How does a binder grip a surface that is only partly greasy? This site on flagellin from Clostridium is mostly helical, with leucines and isoleucines set among alanines, glycines, serines, asparagines and a few charges. A binder has to cover the hydrocarbon without stranding polar groups away from water. Nothing here is measured: structures and outcomes alike come from a prediction model.

The target sequence: MSKRDIRYKINQYTSAVGRINSAVSDIDSSNNYNLYKARDGVGNSIGGKAGLNIYNNISNLISSSNSLRSGLGSSSRNINNEIWSLEYEYDNEAE

The starting design, an 87-residue minibinder: DGLDEVDKYLNEYAENFLKKNREALKELLSVPDKKNSKEFKEIAKALVKVFKKSEKADEKLLGGHPDDKEEKKKELEKLVEIFEKII

Backbone model:
């Protein structure tokens, strides 16, 4: 790759990391707190099959939220590693 | 590449989240005698808040929704509108 191609890719990846980190902030631990409150509320106030079904669905929402945060965090770290490799390649590439 | 991984995680999240949140809200509506109770409204408010935060995160990353998920999102948005009138 030319230095121009490397620089373009670094810029794209840096922008993506910024967007990922912002999205993770929106779905972080405060979102889980609201899900736990809702699940506790159901468990305390809605009985029977309907209560159980709602409780279980909220538990699955908690799992989905946790998986997304973990996956996005992993992707952000992987892209940062790619940025480091591209920066190294940029420094060693002839103009 | 790394951007394809982000798209993949968001599509999987949107599919699972839209389905599970829709199922939770539909089940909550099936409890007829409690629709106006304070407890019911607090539960609904929390779930709607989670949906809105998740939608905001999705918009920051993808700017939109895949075509095959648009109908499922529309269903969930209708349910959220019902709860917002109750809340």
């Amino acid at each position: 790759m030319s230095k121009r191609d490397i620089r373009y890719k670094i810029n794209q990846y840096t922008s993506a990391v910024g967007r990922i980190n912002s999205a993770v902030s929106d779905i972080d631990s405060s979102n889980n707190y609201n899900l736990y409150k809702a699940r506790d509320g159901v468990g305390n106030s809605i009985g029977g099959k309907a209560g159980l079904n709602i409780y279980n669905n909220i538990s699955n929402l908690i799992s989905s939220s946790n998986s997304l945060r973990s996956g996005l965090g992993s992707s952000s770290r992987n892209i940062n590693n790619e940025i480091w490799s591209l920066e190294y390649e940029y420094d060693n590439e002839a103009e | 590449d790394g951007l394809d991984e982000v798209d993949k995680y968001l599509n999987e999240y949107a599919e699972n989240f839209l389905k599970k949140n829709r199922e939770a809200l539909k089940e909550l509506l099936s409890v007829p005698d409690k629709k106006n109770s304070k407890e019911f409204k607090e539960i609904a408010k929390a779930l709607v808040k989670v949906f809105k935060k998740s939608e905001k995160a999705d918009e920051k990353l993808l700017g939109g929704h895949p075509d095959d998920k648009e109908e499922k999102k529309k269903e969930l948005e209708k349910l959220v509108e019902i709860f917002e009138k109750i809340i």

Every swap is in the binder, and each trial is made on, and compared with, the current lead, initially the starting design.

## Trial 1

The binder's D4 has no steady contact, its Y13 rests on target L68, and its K60 hydrogen-bonds to target S22 and pairs with target D26. How does D4K/Y13E/K60R look for predicted binding?

Poor; it deteriorates, and the model cannot place the variant confidently. A charge beside leucine is a plausible cost, but the swaps cannot be separated.

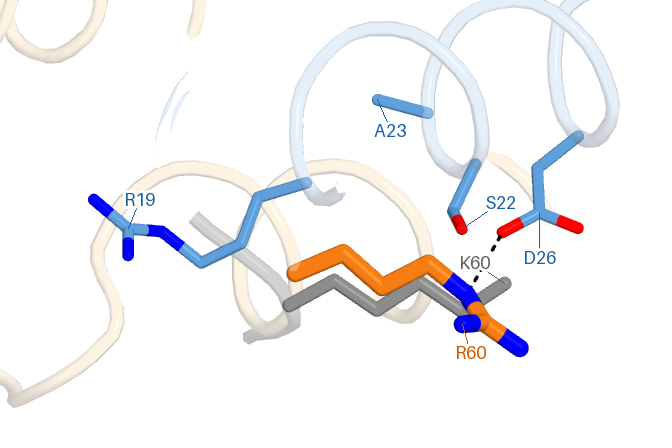
K60R near target R19, S22 and D26, with the old side chain gray, the new one orange and target residues blue. In every panel, a dashed line is a polar contact in that particular model; the text counts only contacts that most of the models share.

## Trial 2

In the binder's second helix, I43 lies against target G41 and V42, and L47 against target A38. Would you expect I43D/L47E to hold the target more firmly?

No, less firmly, with no reliable pose. Carboxylates probably pay to shed water here and find no compensating charge.

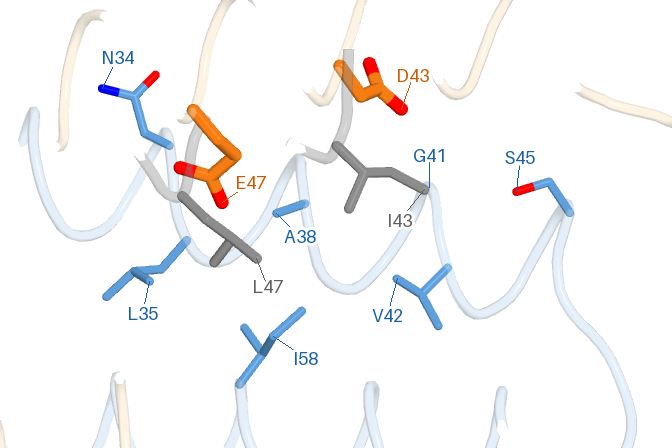
I43D/L47E, laid onto the earlier pose, near target A38, G41 and V42.

## Trial 3

Next to K60, the binder's L61 packs against target I20, A23 and L72, its backbone bonding to target R19. With K60V/L61S, would the predicted grip be firmer?

No, weaker, and the placement is uncertain. Valine cannot form a salt bridge and serine offers little nonpolar surface; either loss could matter.

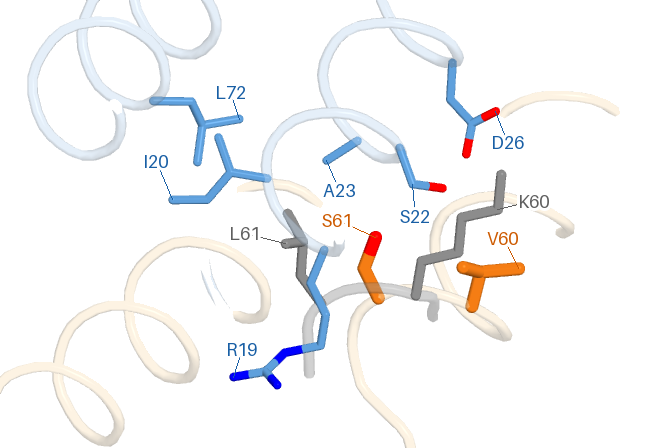
K60V/L61S near target I20, S22, D26 and L72.

## Trial 4

Binder L3 touches target Y13, while the binder's own Y13 and L47 meet target L68 and A38. Is predicted binding lost with L3I/Y13F/L47F?

Yes, it declines, leaving no trustworthy pose. All these replacements are hydrophobic, which suggests that shape matters too.

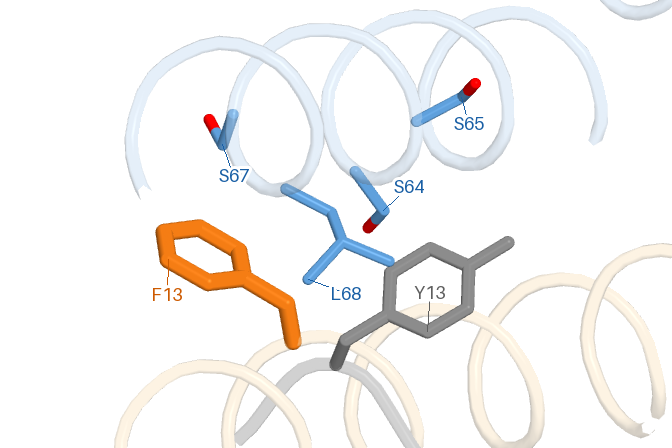
Y13F, laid onto the earlier pose, near target S64, S67 and L68.

## Trial 5

Binder L47 sits on target A38, and binder K49 on target N34. Is L47Y/K49R predicted to be better, worse or a tie?

Worse, with no convincing arrangement of the chains. Arginine keeps the charge, so suspicion falls on fitting a ring at 47, though that is unproven.

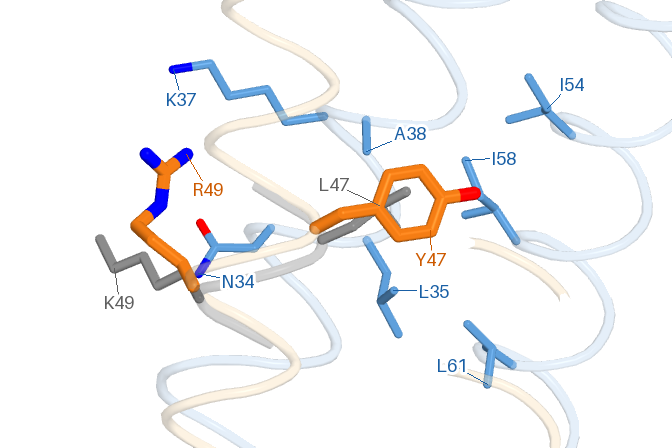
L47Y/K49R near target N34, A38 and I58.

## Trial 6

Y13A/K60S shortens the binder side chains that reach target L68 and the target's S22 and D26. What is the outlook for binding?

Poor; predicted binding falls and the pose is unresolved. Serine is uncharged and probably too short to do lysine's job, but its effect is mixed with the alanine's.

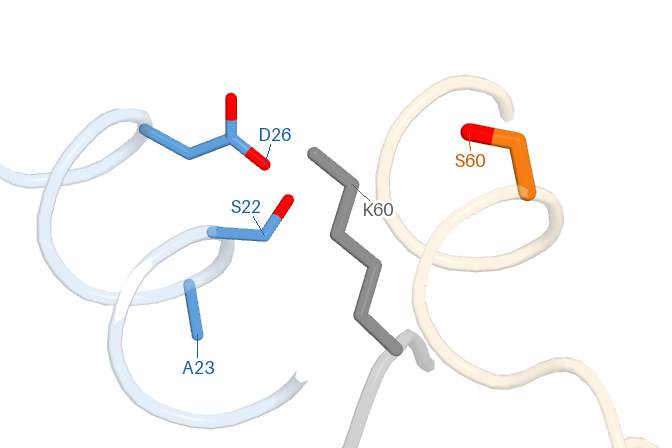
K60S, laid onto the earlier pose, near target S22, A23 and D26.

## Trial 7

Binder E23 grazes target N57, E27 grazes target N53 and I54, and I43 covers target G41 and V42. I'm curious: does E23I/E27H/I43T tighten the modelled hold?

No, it loosens, and no dependable pose emerges. Threonine, like aspartate earlier, may be too small and polar for position 43.

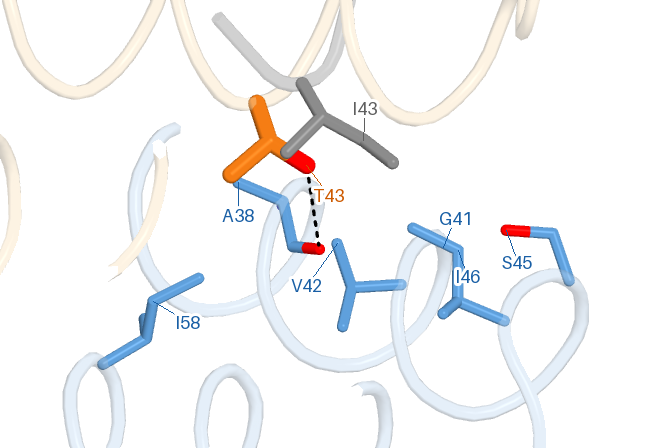
I43T near target G41, V42 and S45.

## Trial 8

Binder E27 skims target N53 and I54, L47 meets target A38, and K60 pairs with target D26. Had we taken E27L/L47F/K60L, would predicted binding be stronger?

No, weaker, and the model finds no clear fit. The extra hydrocarbon apparently cannot make up for lost polar groups or altered shape.

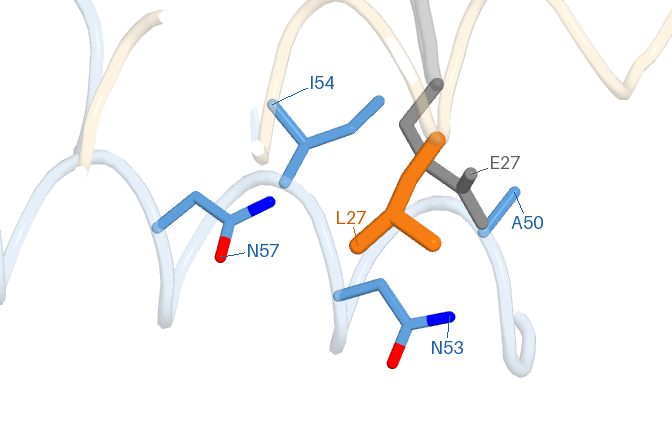
E27L, laid onto the earlier pose, near target N53, I54 and N57.

## Trial 9

Binder L28 packs against target I54, which neighboring E27 only brushes. Does E27F/L28V cost predicted binding?

Yes, it drops. The pose is too doubtful to explain why, though valine has less reach than leucine.

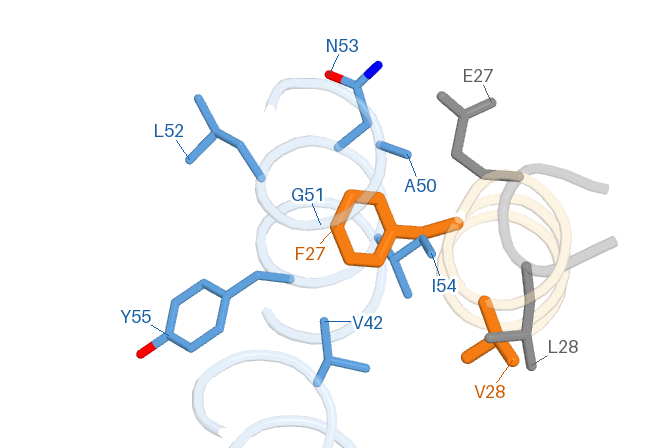
E27F/L28V, laid onto the earlier pose, near target A50, N53 and I54.

## Trial 10

Along the binder's first helix, V6 meets target I79, Y9 skims target S75, and K20 lies on target L61. How would you call V6R/Y9W/K20I: better, worse or a tie?

A predicted tie, so the starting design stays. W9 spreads over target S67, L68 and G71, and I20 over target N57, N60 and L61. R6 reaches target I20 and S75 but also nears the positive R19, and repulsion may cancel the added packing.

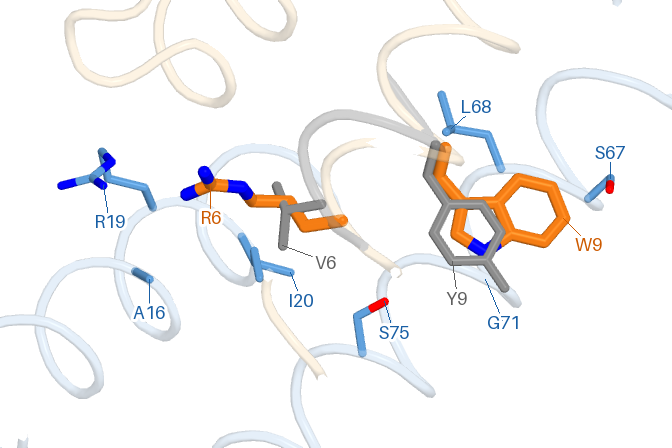
V6R/Y9W near target R19, I20, L68 and G71.

## Trial 11

Binder Y13 rests on target L68, F17 scarcely reaches target L61, and V80, in the third helix, has no steady contact. How does Y13A/F17H/V80I look?

Promising: predicted binding improves, and this becomes the current lead. A13 all but lets go of target L68, H17 takes over that packing, and I80 stays out of contact. Trimming position 13 may make room for the histidine. Since Y13A also appeared in a losing variant, its companions seem to matter.

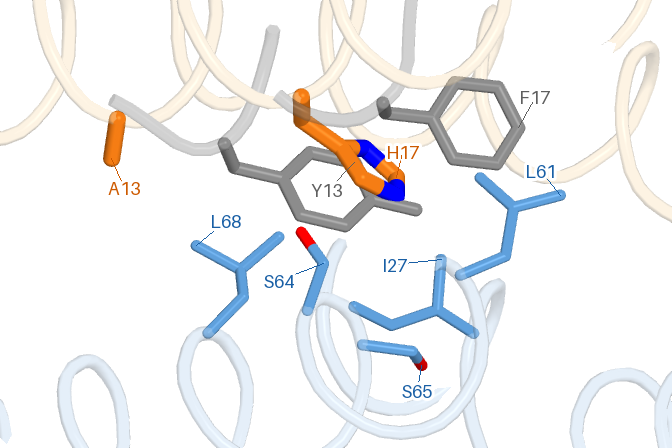
F17H/Y13A near target L61, S64, S65 and L68.

## Trial 12

In this lead, binder L3 touches target Q12 and Y13, and A24 touches target L61. Do you think L3E/A24V binds more firmly?

Yes, in the model, and both swaps carry forward. E3 keeps those neighbors and adds a backbone hydrogen bond with target Y13. V24 packs on target N57 and I58, plausibly filling space alanine left open. Binder E27 now bonds to target N57, while L28 leaves target I54.

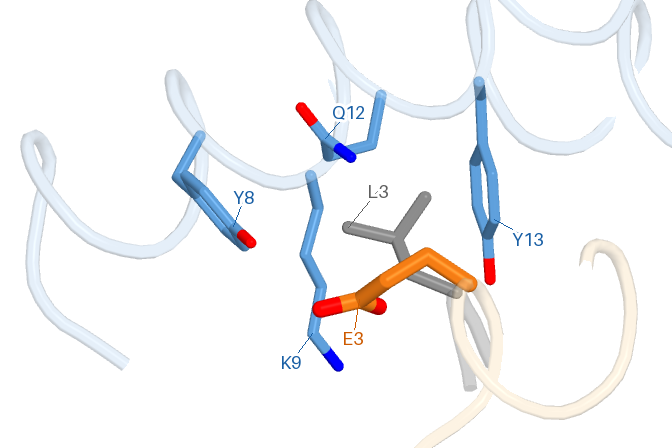
L3E near target K9, Q12 and Y13.

## Trial 13

Binder E3 lies by target Q12 and Y13, and A46 by target N34 and A38. With E3L/A46L, would the binder hold on more firmly?

Yes, the prediction improves, giving a new lead. The restored L3 keeps the glutamate's contacts, backbone bond included, so that bond needs no acidic side chain. L46 extends to target K37, and wider coverage is a likely source of the gain.

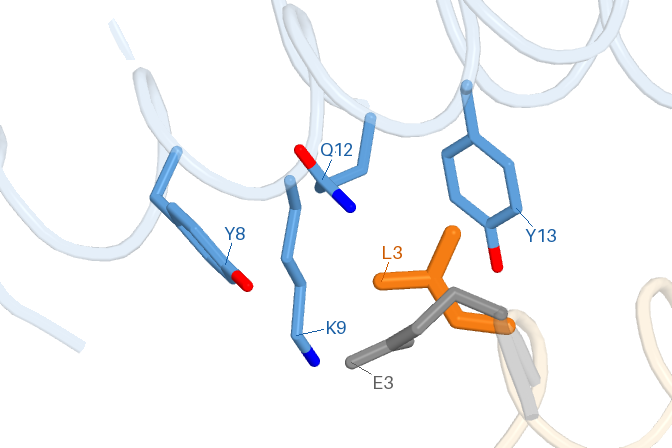
E3L near target K9, Q12 and Y13.

## Trial 14

Binder D7 forms a salt bridge with target R19, K20 now lies on target S64, and L62, in a loop, grazes target R19. Is predicted binding lost with D7M/K20L/L62M?

No, it is gained, and all three swaps are kept. M7 packs against target A16 and I20, while L20 and M62 make only glancing contact. Binder L3 adds target A16 and I79, though it loses its backbone bond. Covering this nonpolar patch seems worth more than the salt bridge.

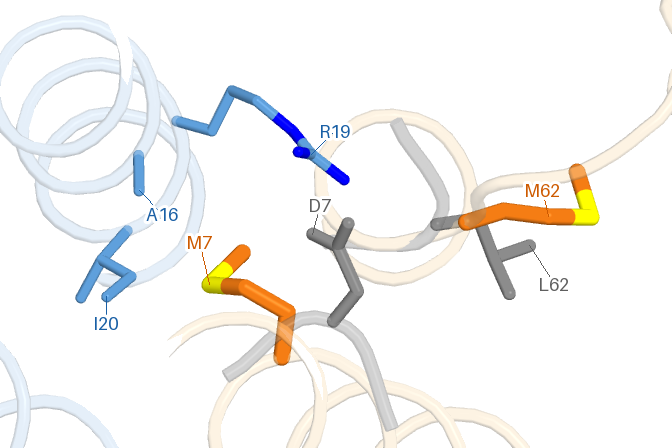
D7M/L62M near target A16, R19 and I20.

## Trial 15

Binder F40 brushes target I46, and K60 engages target R19, S22 and D26. Where does F40L/K60N land: better, worse or level?

Worse, by prediction. L40 packs on target I46, but N60 offers target D26 only a neutral hydrogen bond and no longer bonds to R19 or S22. Losing the charge pair probably contributes.

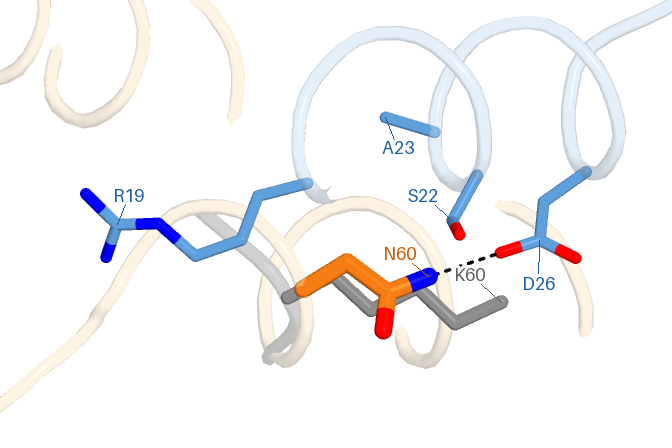
K60N near target R19, S22 and D26.

## Trial 16

Binder E27 packs on target I54 and bonds to N57, K60 pairs with target D26, and F83 has no steady contact. What are the prospects for E27L/K60N/F83L?

Very poor; predicted binding falls sharply. L27 touches target N57 without a hydrogen bond, N60 hardly reaches its partners, and L83 remains out of contact. Distant packing by binder L3, M7 and L10 also thins, suggesting that these polar links help seat the whole binder.

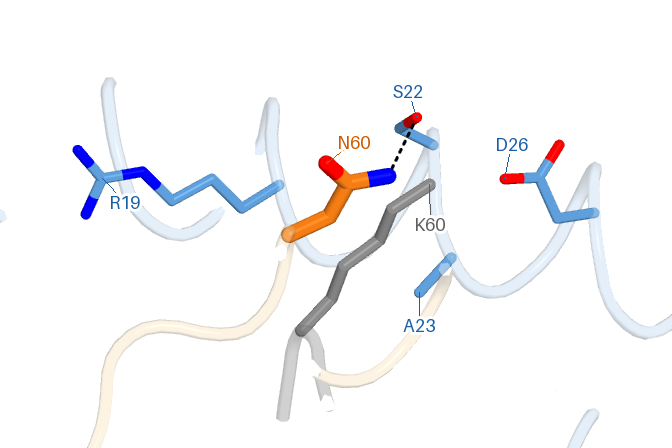
K60N beside target R19, S22, A23 and D26.

## Trial 17

Binder N21 lies against target L61, and K56 just reaches target D26. Would N21K/K56N secure the target more firmly?

No, less firmly in the model. Both replacements keep the old contacts, so these explain little. Farther away, binder M7 slips off target A16 and I20, which may be the cost.

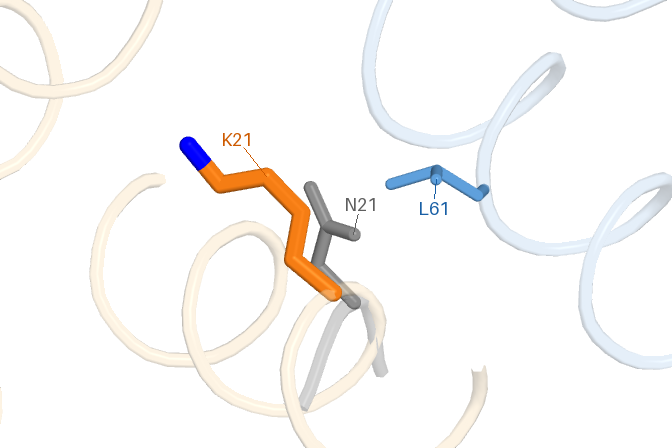
N21K near target L61.

## Trial 18

Binder L20 skims target N60, L61 and S64, while K34, in a loop, bonds to the backbone of target S45. Had we taken L20A/K34S, would the predicted hold be firmer?

No, about as firm as before, and the lead stands. A20 settles on target L61, and S34 has no steady contact. Neither long side chain appears essential.

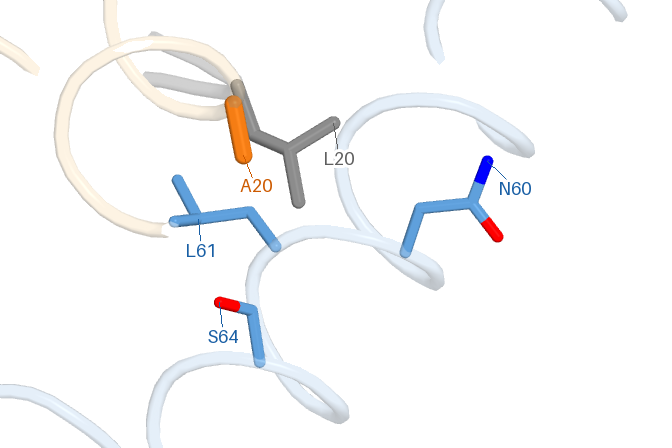
L20A near target N60, L61 and S64.

## Trial 19

Binder A14 touches target L68; H17 packs on target L61, S64, S65 and L68, bonding to S64; and V24 meets target N57 and I58. Is predicted binding lost with A14W/H17Y/V24M?

Yes, by a wide margin. W14 adds target I27, but Y17 loses the hydrogen bond, M24 loses target I58, and binder M7 leaves its patch. The added bulk may prop the helix out of position.

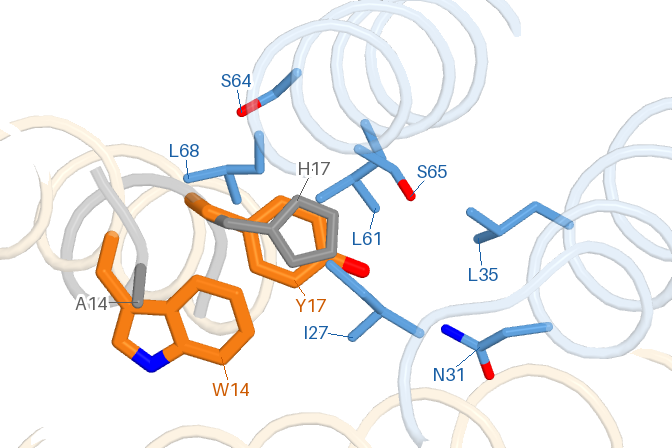
H17Y/A14W near target I27, L61, S64 and L68.

## What the target wants

The best design comes from trial 14 and carries D7M/Y13A/F17H/K20L/A24V/A46L/L62M/V80I. It has a confidently modelled interface and is predicted to bind far better than the start.

Its sequence: DGLDEVMKYLNEAAENHLKLNREVLKELLSVPDKKNSKEFKEIAKLLVKVFKKSEKADEKLMGGHPDDKEEKKKELEKLIEIFEKII

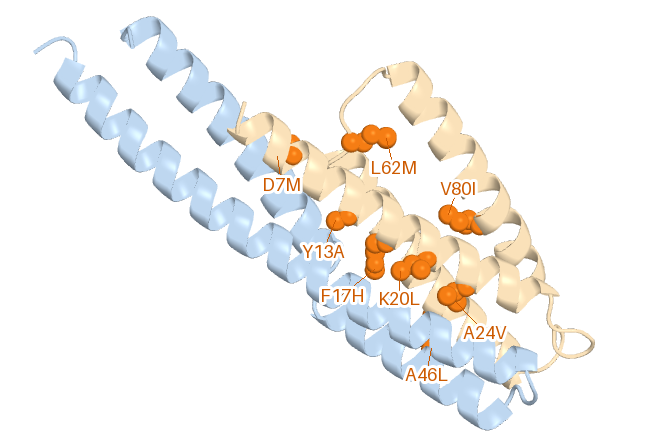
The final complex, with the target pale blue, the binder pale orange and side chains that differ from the start as orange spheres.

The predictions favor two binder helices lined with moderately sized nonpolar side chains. On the first, L3, M7 and L10 cover the target's A16, I20, L72 and I79, A14 meets its L68, and V24 its I58. On the second, I43, L46, L47 and V50 follow the target from N31 to V42, and L61 covers its I20, A23 and L72.

They also favor a few well-placed polar groups: binder H17 bonding to target S64, E27 to target N57, and K60 to target S22 and D26. Every variant replacing E27 or K60 fares worse, although always alongside other swaps. Binder positions 20 and 34 look tolerant.

With the same caution about grouped swaps, the predictions argue against polar residues at binder positions 43, 47 and 61, rings at 47, and enlarging 14, 17 and 24 together.